User: The target is an acetyltransferase from Pseudomonadota: MNNQPIVVPNGLLIIGFGGHARSVADVALSIGVKSLCFIDENARDGEEFCSFPVKKMFDFDLGADWAAFPASGDNHKRAQQFQWLQSRFIPIATLISSRATIGVGSVIGAGSFIGHHAHIGPMAEIGTGCIINTGAIVEHECVIEEFCHVSVGSTIAGRSTLGARGFIGAGATVIDAITIVSDVTIGAGGCVPRHLTESGVYTGVPVRRVRR

The starting design is a 70-residue minibinder: MKKDYTAQFQPHEHEGFKLEVWQLKDGKVAILLYKKEKGKFKKKKTIIKSSDVTLKEIMKEFKEFIEENK

Predicted starting complex, target first:
């Protein structure tokens, strides 16, 4: 029996051609997407990625079994990409690597990316358009609000909340039962041992807010 | 219909409306259409399509549902 997931499109229109877009392509191909097309205003004439076209503009009709994916690594730009696609009723894929582990009762919002070897703990809630990147851990009962990026190898321990457009840098750690408000950036390798109640950039072990 | 699902959960939300798409045991596709009422999504419509339904067709159903229930 060939039991294909209904939301694995035959083709994927990837919005952007930055580093994250390449990771998106890799996961998409690995789960059975057959064709890719990237859209990036900085594309060179005839540019390709693994023999798939990179085009400057989306000025063509999508195939009947194509979806799109907002692939900016920047949370605000990715939100704009998502809203643009949504306003045009272009189907937006949700990409979950077959090598990710997804805990019982968890929910993953539309347009999210769950990378290779990522773990989503039981009953965790992942919002719209999130990046849970390669090897990231979002533990039990976490709430990750919309358009967050939990970067490579980072860990959010159980029952913690990351506010909208939050960024957890590579290898950073958030302990359990922590609330982080919206629009917070945690630098790579940072350790968050307490609630963060002000937006901004935090770095270090333990993290401290960086002056504006 | 819950017992017949082999279940791929892929919610799609647009301004207080939600789309879910499920593959049934017999290979058919169930399109579940919700409207948010009093803070909760209430299922308003279910459409059953053949296994060859396209994403374009599914989104057309969602768009039409939204227009009908504004």
């Amino acid at each position: 029996m060939n039991n294909q997931p209904i939301v694995v499109p035959n083709g994927l229109l990837i919005i952007g051609f930055g580093g994250h877009a390449r990771s998106v392509a890799d996961v998409a191909l690995s789960i059975g997407v057959k064709s890719l097309c990237f859209i990036d205003e900085n594309a060179r004439d005839g540019e390709e990625f693994c023999s798939f076209p990179v085009k400057k503009m989306f000025d063509f009709d999508l195939g009947a079994d194509w979806a799109a994916f907002p692939a900016s690594g920047d949370n605000h730009k990715r939100a704009q990409q998502f809203q643009w696609l949504q306003s045009r009723f272009i189907p937006i894929a949700t990409l979950i690597s077959s090598r990710a582990t997804i805990g019982v009762g968890s929910v993953i919002g539309a347009g999210s990316f769950i990378g290779h070897h990522a773990h989503i703990g039981p009953m965790a809630e992942i919002g719209t358009g999130c990046i849970i990147n390669t090897g990231a851990i979002v533990e039990h009962e976490c709430v990750i609000e919309e358009f967050c990026h939990v970067s490579v190898g980072s860990t959010i321990a159980g029952r913690s909340t990351l506010g909208a457009r939050g960024f957890i840098g590579a290898g950073a750690t958030v302990i359990d039962a922590i609330t982080i408000v919206s629009d917070v950036t945690i630098g790579a390798g940072g350790c968050v041992p307490r609630h963060l109640t002000e937006s901004g950039v935090y770095t270090g072990v333990p993290v401290r807010r960086v002056r504006r | 219909m819950k017992k017949d699902y082999t279940a791929q959960f892929q919610p799609h939300e647009h301004e207080g409306f939600k789309l879910e798409v499920w593959q049934l045991k017999d290979g058919k596709v169930a399109i579940l259409l919700y409207k948010k009422e009093k803070g909760k999504f209430k299922k308003k419509k279910t459409i059953i399509k053949s296994s060859d339904v396209t994403l374009k067709e599914i989104m057309k159903e969602f768009k039409e549902f939204i227009e009908e229930n504004k």

What is the site like?

Expert: It is mostly loops, taking in target residues Gln4 to Pro9, Leu62 to Trp66, Gln86, Ser87, Phe89 to Thr94 and Ala110. It offers nonpolar side chains for packing and backbone groups for hydrogen bonding. All structures and binding outcomes here are computed predictions, not measurements.

User: What do Phe9Glu and Pro11Leu, in a binder loop, do alongside Val29Glu in strand 4?

Expert: Predicted affinity falls. Neither this mutant nor the starting design is placed reliably on the target, so contacts cannot explain it. The start remains the parent sequence, the best design so far.

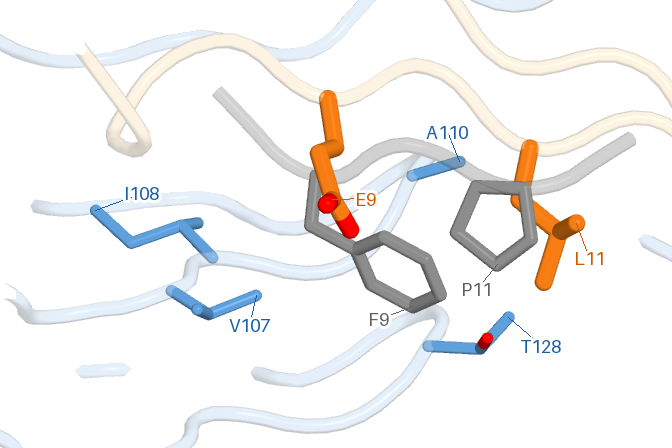
Phe9Glu and Pro11Leu with target Val107, Ile108 and Ala110, old binder overlaid on the new pose (old side chains gray, new orange, target blue). Dashes in these pictures mark polar contacts in a single prediction; a bond that most other predictions lack is treated as absent in the text.

User: And the loop mutations Pro11Thr and Thr54Arg?

Expert: Predicted binding is essentially unchanged. There is still no dependable interface to interpret, and neither mutation is kept.

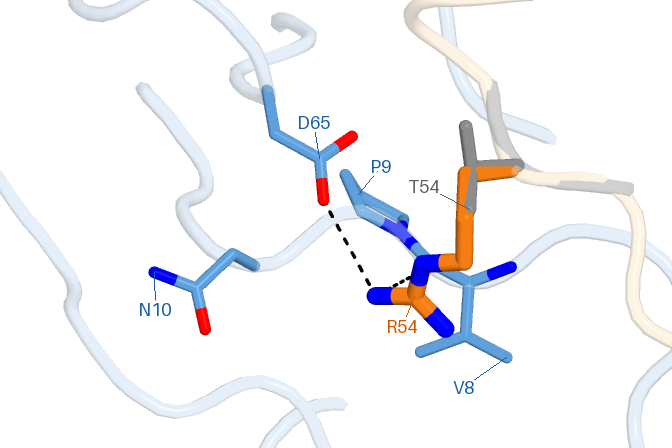
Thr54Arg with target Val8, Pro9 and Asp65, old binder overlaid on the new pose.

User: What about Phe9Tyr, with Glu13Lys in strand 2 and Lys63His in the helix?

Expert: This combination is expected to hurt. The binder's placement stays uncertain, leaving the cause unclear, and the parent sequence stands.

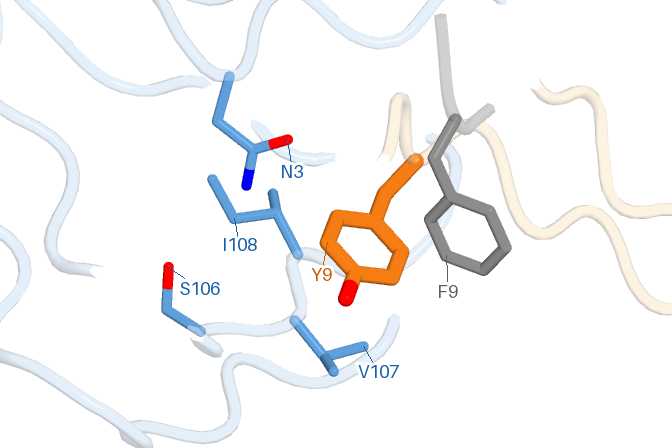
Phe9Tyr with target Asn3, Ser106, Val107 and Ile108.

User: How about His12Phe in strand 2, plus Leu55Ile and Lys56Arg at the start of the helix?

Expert: Predicted affinity rises, and all three enter the parent sequence. The binder now takes a defined position. Its Phe12 lies against target Ile90 and Pro91, nonpolar partners that plausibly suit phenylalanine better than histidine.

Binder Ile55 touches target Pro9, Asp65, Trp66 and Pro91, while its backbone hydrogen-bonds to target Ala64 and Asp65. Binder Arg56 rests on target Ala64 and bonds to the target backbone there and at Leu62. No single mutation can take the credit.

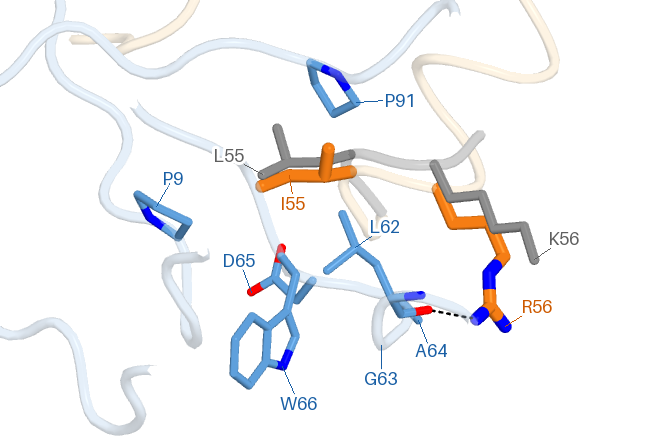
Leu55Ile and Lys56Arg with target Pro9, Leu62, Ala64, Asp65 and Pro91.

User: What follows from Thr6Val in strand 1, His14Tyr in strand 2 and Ile55Leu?

Expert: Predicted affinity holds about level, so the parent sequence stays. The binder shifts: Val6 gives up threonine's contacts with target Pro5 and Ile6, and Leu55 keeps the backbone hydrogen bonds but loses target Pro9, Trp66 and Pro91. Meanwhile, binder Tyr14 reaches target Gln86 and Ser87 as well as Phe89. Gains and losses may cancel.

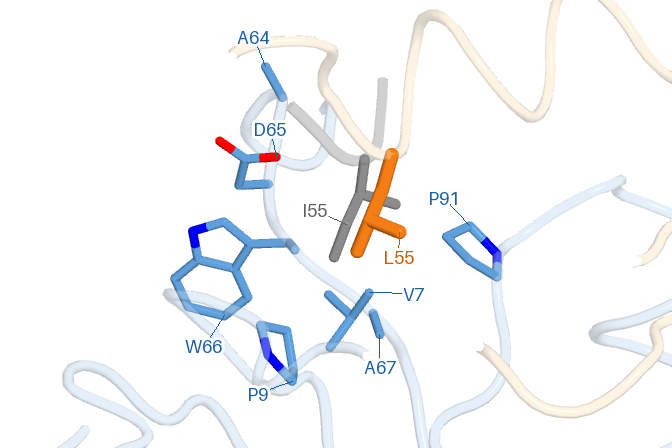
Ile55Leu with target Pro9, Ala64, Asp65, Trp66 and Pro91.

User: And Lys3Leu, near the binder's N-terminus, with Arg56Trp?

Expert: Predicted affinity falls sharply, and the mutant has no reliable placement. Binder Lys3 has no lasting contact in the parent sequence, whereas Arg56 engages target Leu62 and Ala64. A bulky indole may fit poorly beside that loop, though the mutations are not separated.

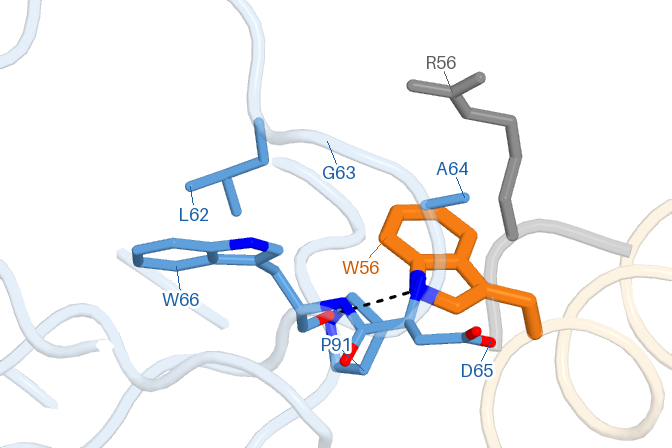
Arg56Trp with target Leu62, Gly63, Ala64 and Asp65.

User: What about Ala7Leu, Phe9Leu and Thr54Asn, all in loops?

Expert: Predicted binding is reduced, and the binder's position becomes uncertain. In the parent sequence, Ala7 grazes target residues 5 to 7, Phe9 sits against target Ala67, Pro91 and Ile92, and Thr54 meets target Ala64. Losing the ring's broad surface could matter, but so could either other mutation.

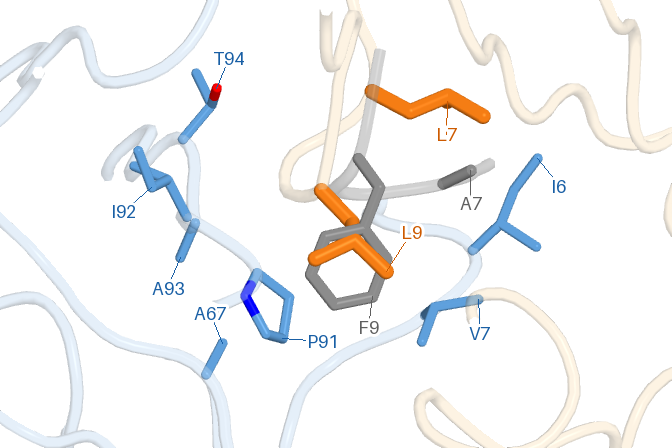
Phe9Leu and Ala7Leu with target Ile6, Val7, Ala67, Pro91 and Ile92.

User: Suppose His14Tyr is paired with Thr6Gln.

Expert: Predicted affinity increases, and both are carried forward. Binder Gln6 touches target Pro5 and Val8, where threonine touches Pro5 and Ile6. Binder Tyr14, like histidine, leans on target Phe89. Nearby, binder Phe12 gains target Gln86, while binder Phe9 loses target Ala67. These small rearrangements do not clearly explain the gain.

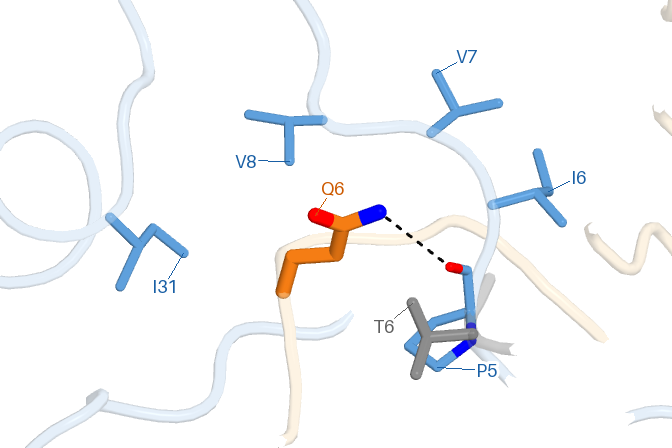
Thr6Gln with target Pro5, Ile6 and Val8, old binder overlaid on the new pose.

User: What happens with Phe12Leu, Tyr14Ser and, in the helix, Met59Gln?

Expert: Predicted binding is greatly reduced, with no trustworthy arrangement left. All three original side chains contact target Phe89, and binder Met59 also covers target Pro91. Smaller or more polar replacements probably strip away the packing around this hydrophobic patch.

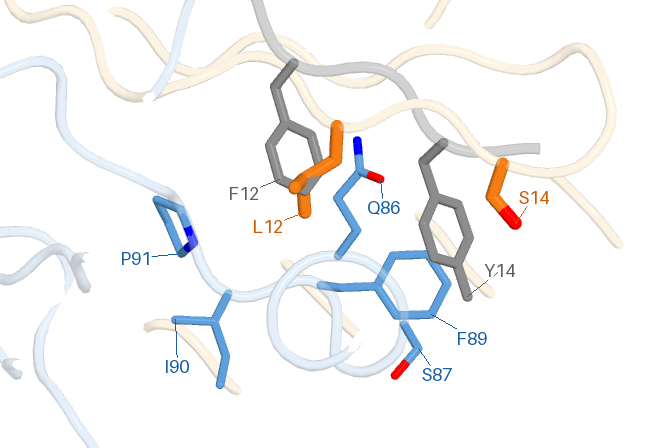
Phe12Leu and Tyr14Ser with target Gln86, Phe89, Ile90 and Pro91.

User: And Gln8Arg in a loop, with Ile66Val late in the helix?

Expert: Predicted affinity decreases. Binder Val66 still meets target Phe89. Binder Arg8, however, only brushes target Val7, losing glutamine's contact with target Pro5 and its backbone bond to target Thr94. The binder moves, and its residues 55 and 56 lose their backbone bonds to target Ala64, which may contribute to the decline.

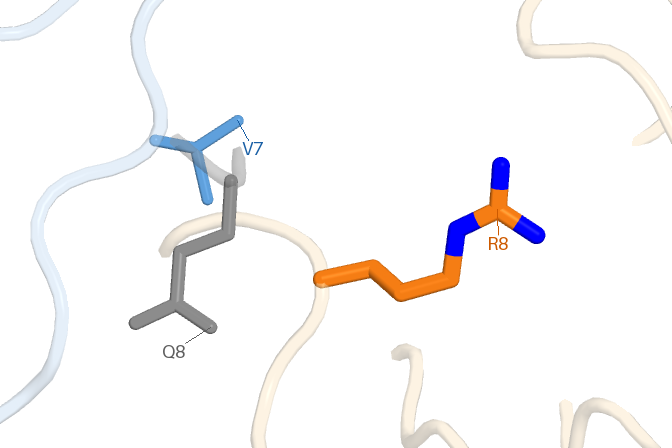
Gln8Arg with target Val7, old binder overlaid on the new pose.

User: What of Phe12Leu, Tyr14Met and Ile66Leu?

Expert: Together they are expected to hurt badly, and the binder no longer settles convincingly. Again, all three original residues touch target Phe89. These replacements are hydrophobic, which suggests that shape, perhaps that of flat aromatic rings, matters too. Phe12Leu is shared with the earlier mutant at this patch but is not tested alone.

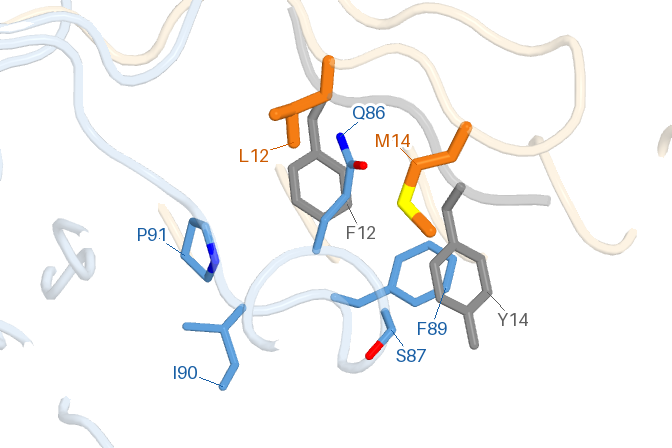
Phe12Leu and Tyr14Met with target Gln86, Ser87, Phe89 and Ile90.

User: How do Tyr5Arg in strand 1 and the loop mutations Gln8Ser and Gln10Ser fare?

Expert: Predicted affinity rises substantially, making this the parent sequence. The binder repositions. Its Ser8 keeps the backbone bond to target Thr94 and adds one to target Ile6, while its hydroxyl bonds to the backbone of target Ile6 and Val7. A short polar side chain may let the two chains draw close.

Binder Arg5 lies on target Val7, replacing tyrosine's contacts with target Ile96, Ser97 and Ser98. Binder Ser10 loses glutamine's faint contacts, and binder Ala7 settles against target Ile6. Ser8 is a plausible contributor, but its effect is not isolated.

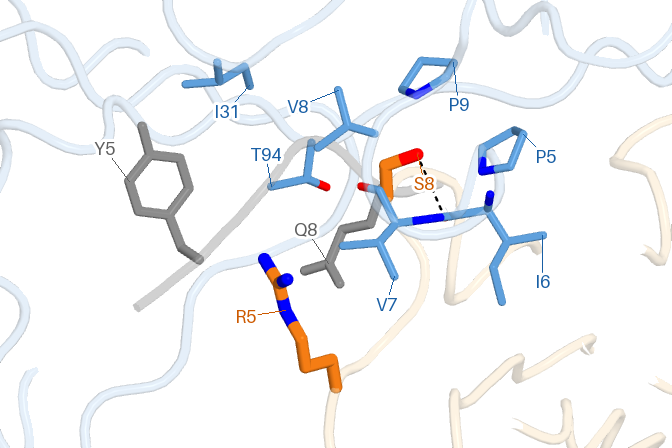
Gln8Ser and Tyr5Arg with target Ile6, Val7 and Thr94.

User: What about Ser8Gln with Arg56Lys?

Expert: Predicted affinity falls. Binder Lys56 reproduces arginine's contacts, pointing tentatively to position 8. Glutamine there makes backbone bonds to target Val7 and Thr94 and lies along target residues 7 to 9, but serine's side-chain bonds are gone, and binder Ala7 leaves target Ile6. The added packing apparently does not compensate.

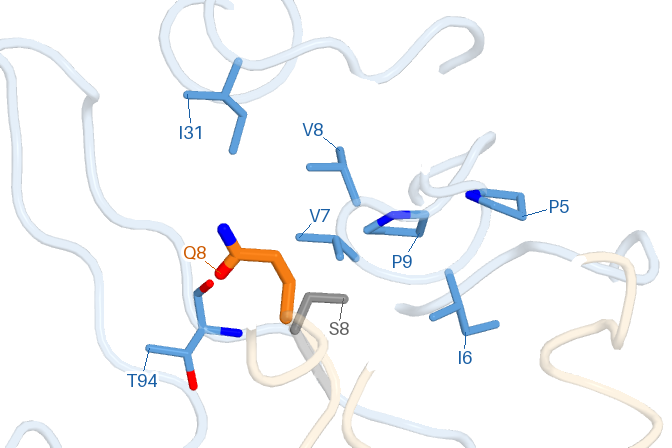
Ser8Gln with target Ile6, Val7, Val8, Pro9 and Thr94.

User: And Ala7Phe and Ser8Pro, with Tyr34Phe in strand 4?

Expert: There is a large decrease in predicted affinity. Binder residue 7 switches from target Ile6 to Val7. Binder Pro8 touches target Val7 and Pro9 but retains only the hydrogen bond to target Thr94. Proline has neither a hydroxyl nor a backbone NH to donate, a likely cost here. Binder residue 34 has no stable target contact in either form.

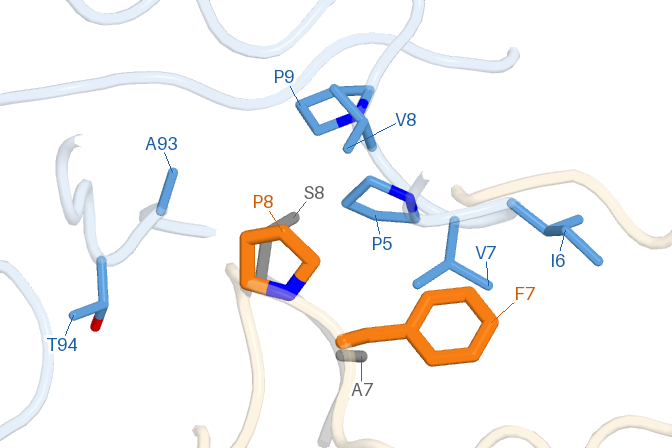
Ser8Pro and Ala7Phe with target Ile6, Val7, Pro9 and Thr94.

User: What does Tyr14Leu do together with Val21Met in strand 3?

Expert: Predicted binding is strongly reduced. In the current parent sequence, Tyr14 spans target Gln86, Ser87 and Phe89, while leucine reaches only the last. Binder Met21 presses on target Val7, where valine just skims target Ile6, and the binder shifts, drawing its Ala7 off target Ile6. Either the lost ring or the longer methionine could be responsible.

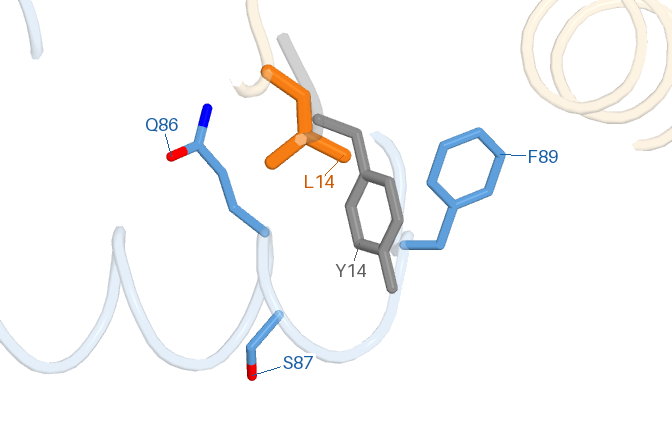
Tyr14Leu with target Gln86, Ser87 and Phe89.

User: How about Ala7Leu with Ser8Pro?

Expert: This pair is expected to hurt considerably. Binder Leu7 meets target Val7 instead of Ile6. Binder Pro8 contacts target Val7 and Val8 and keeps the bond to target Thr94, but loses serine's other hydrogen bonds. Both mutants with this proline also enlarge binder residue 7, so bulk and lost bonding cannot be disentangled.

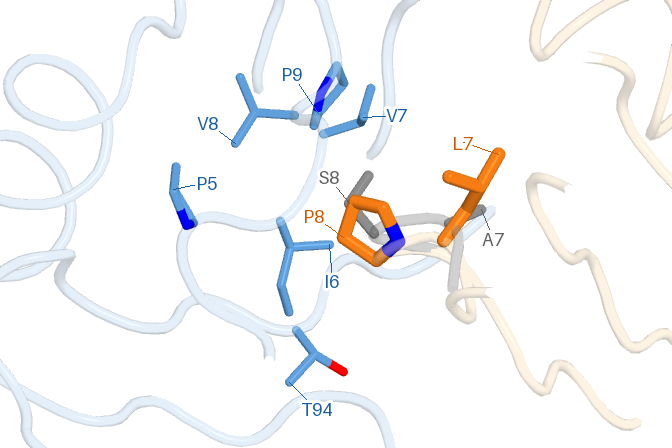
Ser8Pro and Ala7Leu with target Ile6, Val7, Val8 and Thr94.

User: And Ser8Gln with Phe9Pro?

Expert: Predicted affinity falls steeply. The binder moves, leaving its Gln8 with only glancing contact at target Asn3 and Gln4. Binder Phe9 bridges target Ile6 and Pro91, whereas proline finds no consistent partner. Losing both hydrogen bonds and aromatic packing probably unseats this loop.

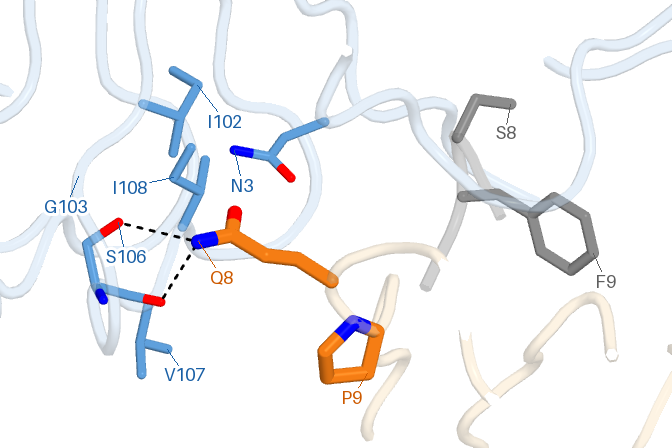
Ser8Gln and Phe9Pro with target Asn3, Ser106 and Val107, old binder overlaid on the new pose.

User: Which design comes out best overall?

Expert: The one carrying Tyr5Arg, Thr6Gln, Gln8Ser, Gln10Ser, His12Phe, His14Tyr, Leu55Ile and Lys56Arg. Its predicted binding is greatly improved over the start, and its interface is modelled with confidence.

Its sequence is: MKKDRQASFSPFEYEGFKLEVWQLKDGKVAILLYKKEKGKFKKKKTIIKSSDVTIREIMKEFKEFIEENK

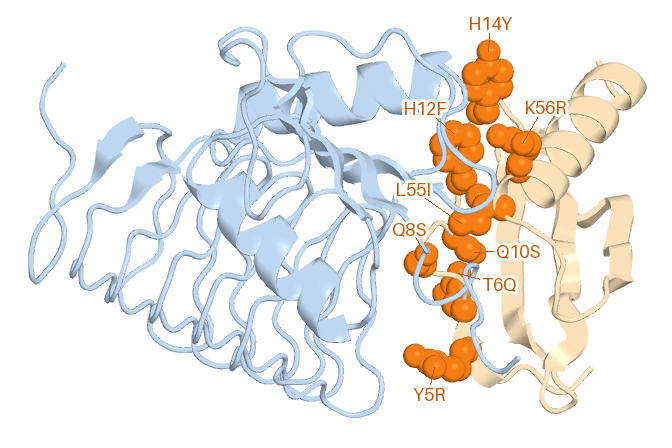
The final complex, with the target pale blue, the binder pale orange and side chains that differ from the start as orange spheres.

User: So what does this target want from a binder?

Expert: The predictions favor three anchors, though individual roles are inferred from grouped mutations.

The first is a loop fitted closely to target Ile6, Val7 and Thr94. It has a small alanine at binder position 7, a hydrogen-bonding serine at 8, and a phenylalanine at 9 that reaches target Pro91.

The second is a cover over target Phe89 and its neighbours, with aromatic rings at binder positions 12 and 14, supported by the nonpolar binder residues Met59, Phe62 and Ile66.

The third is the start of the helix, whose backbone bonds to target Ala64 and Asp65. Binder position 55 suits a branched hydrophobic residue, and 56 a long basic one, with arginine in the best design.

The predictions disfavor combinations that put bulk at binder position 7, proline at 8 or 9, long side chains at 8, nonaromatic residues at 9, 12 or 14, or tryptophan at 56.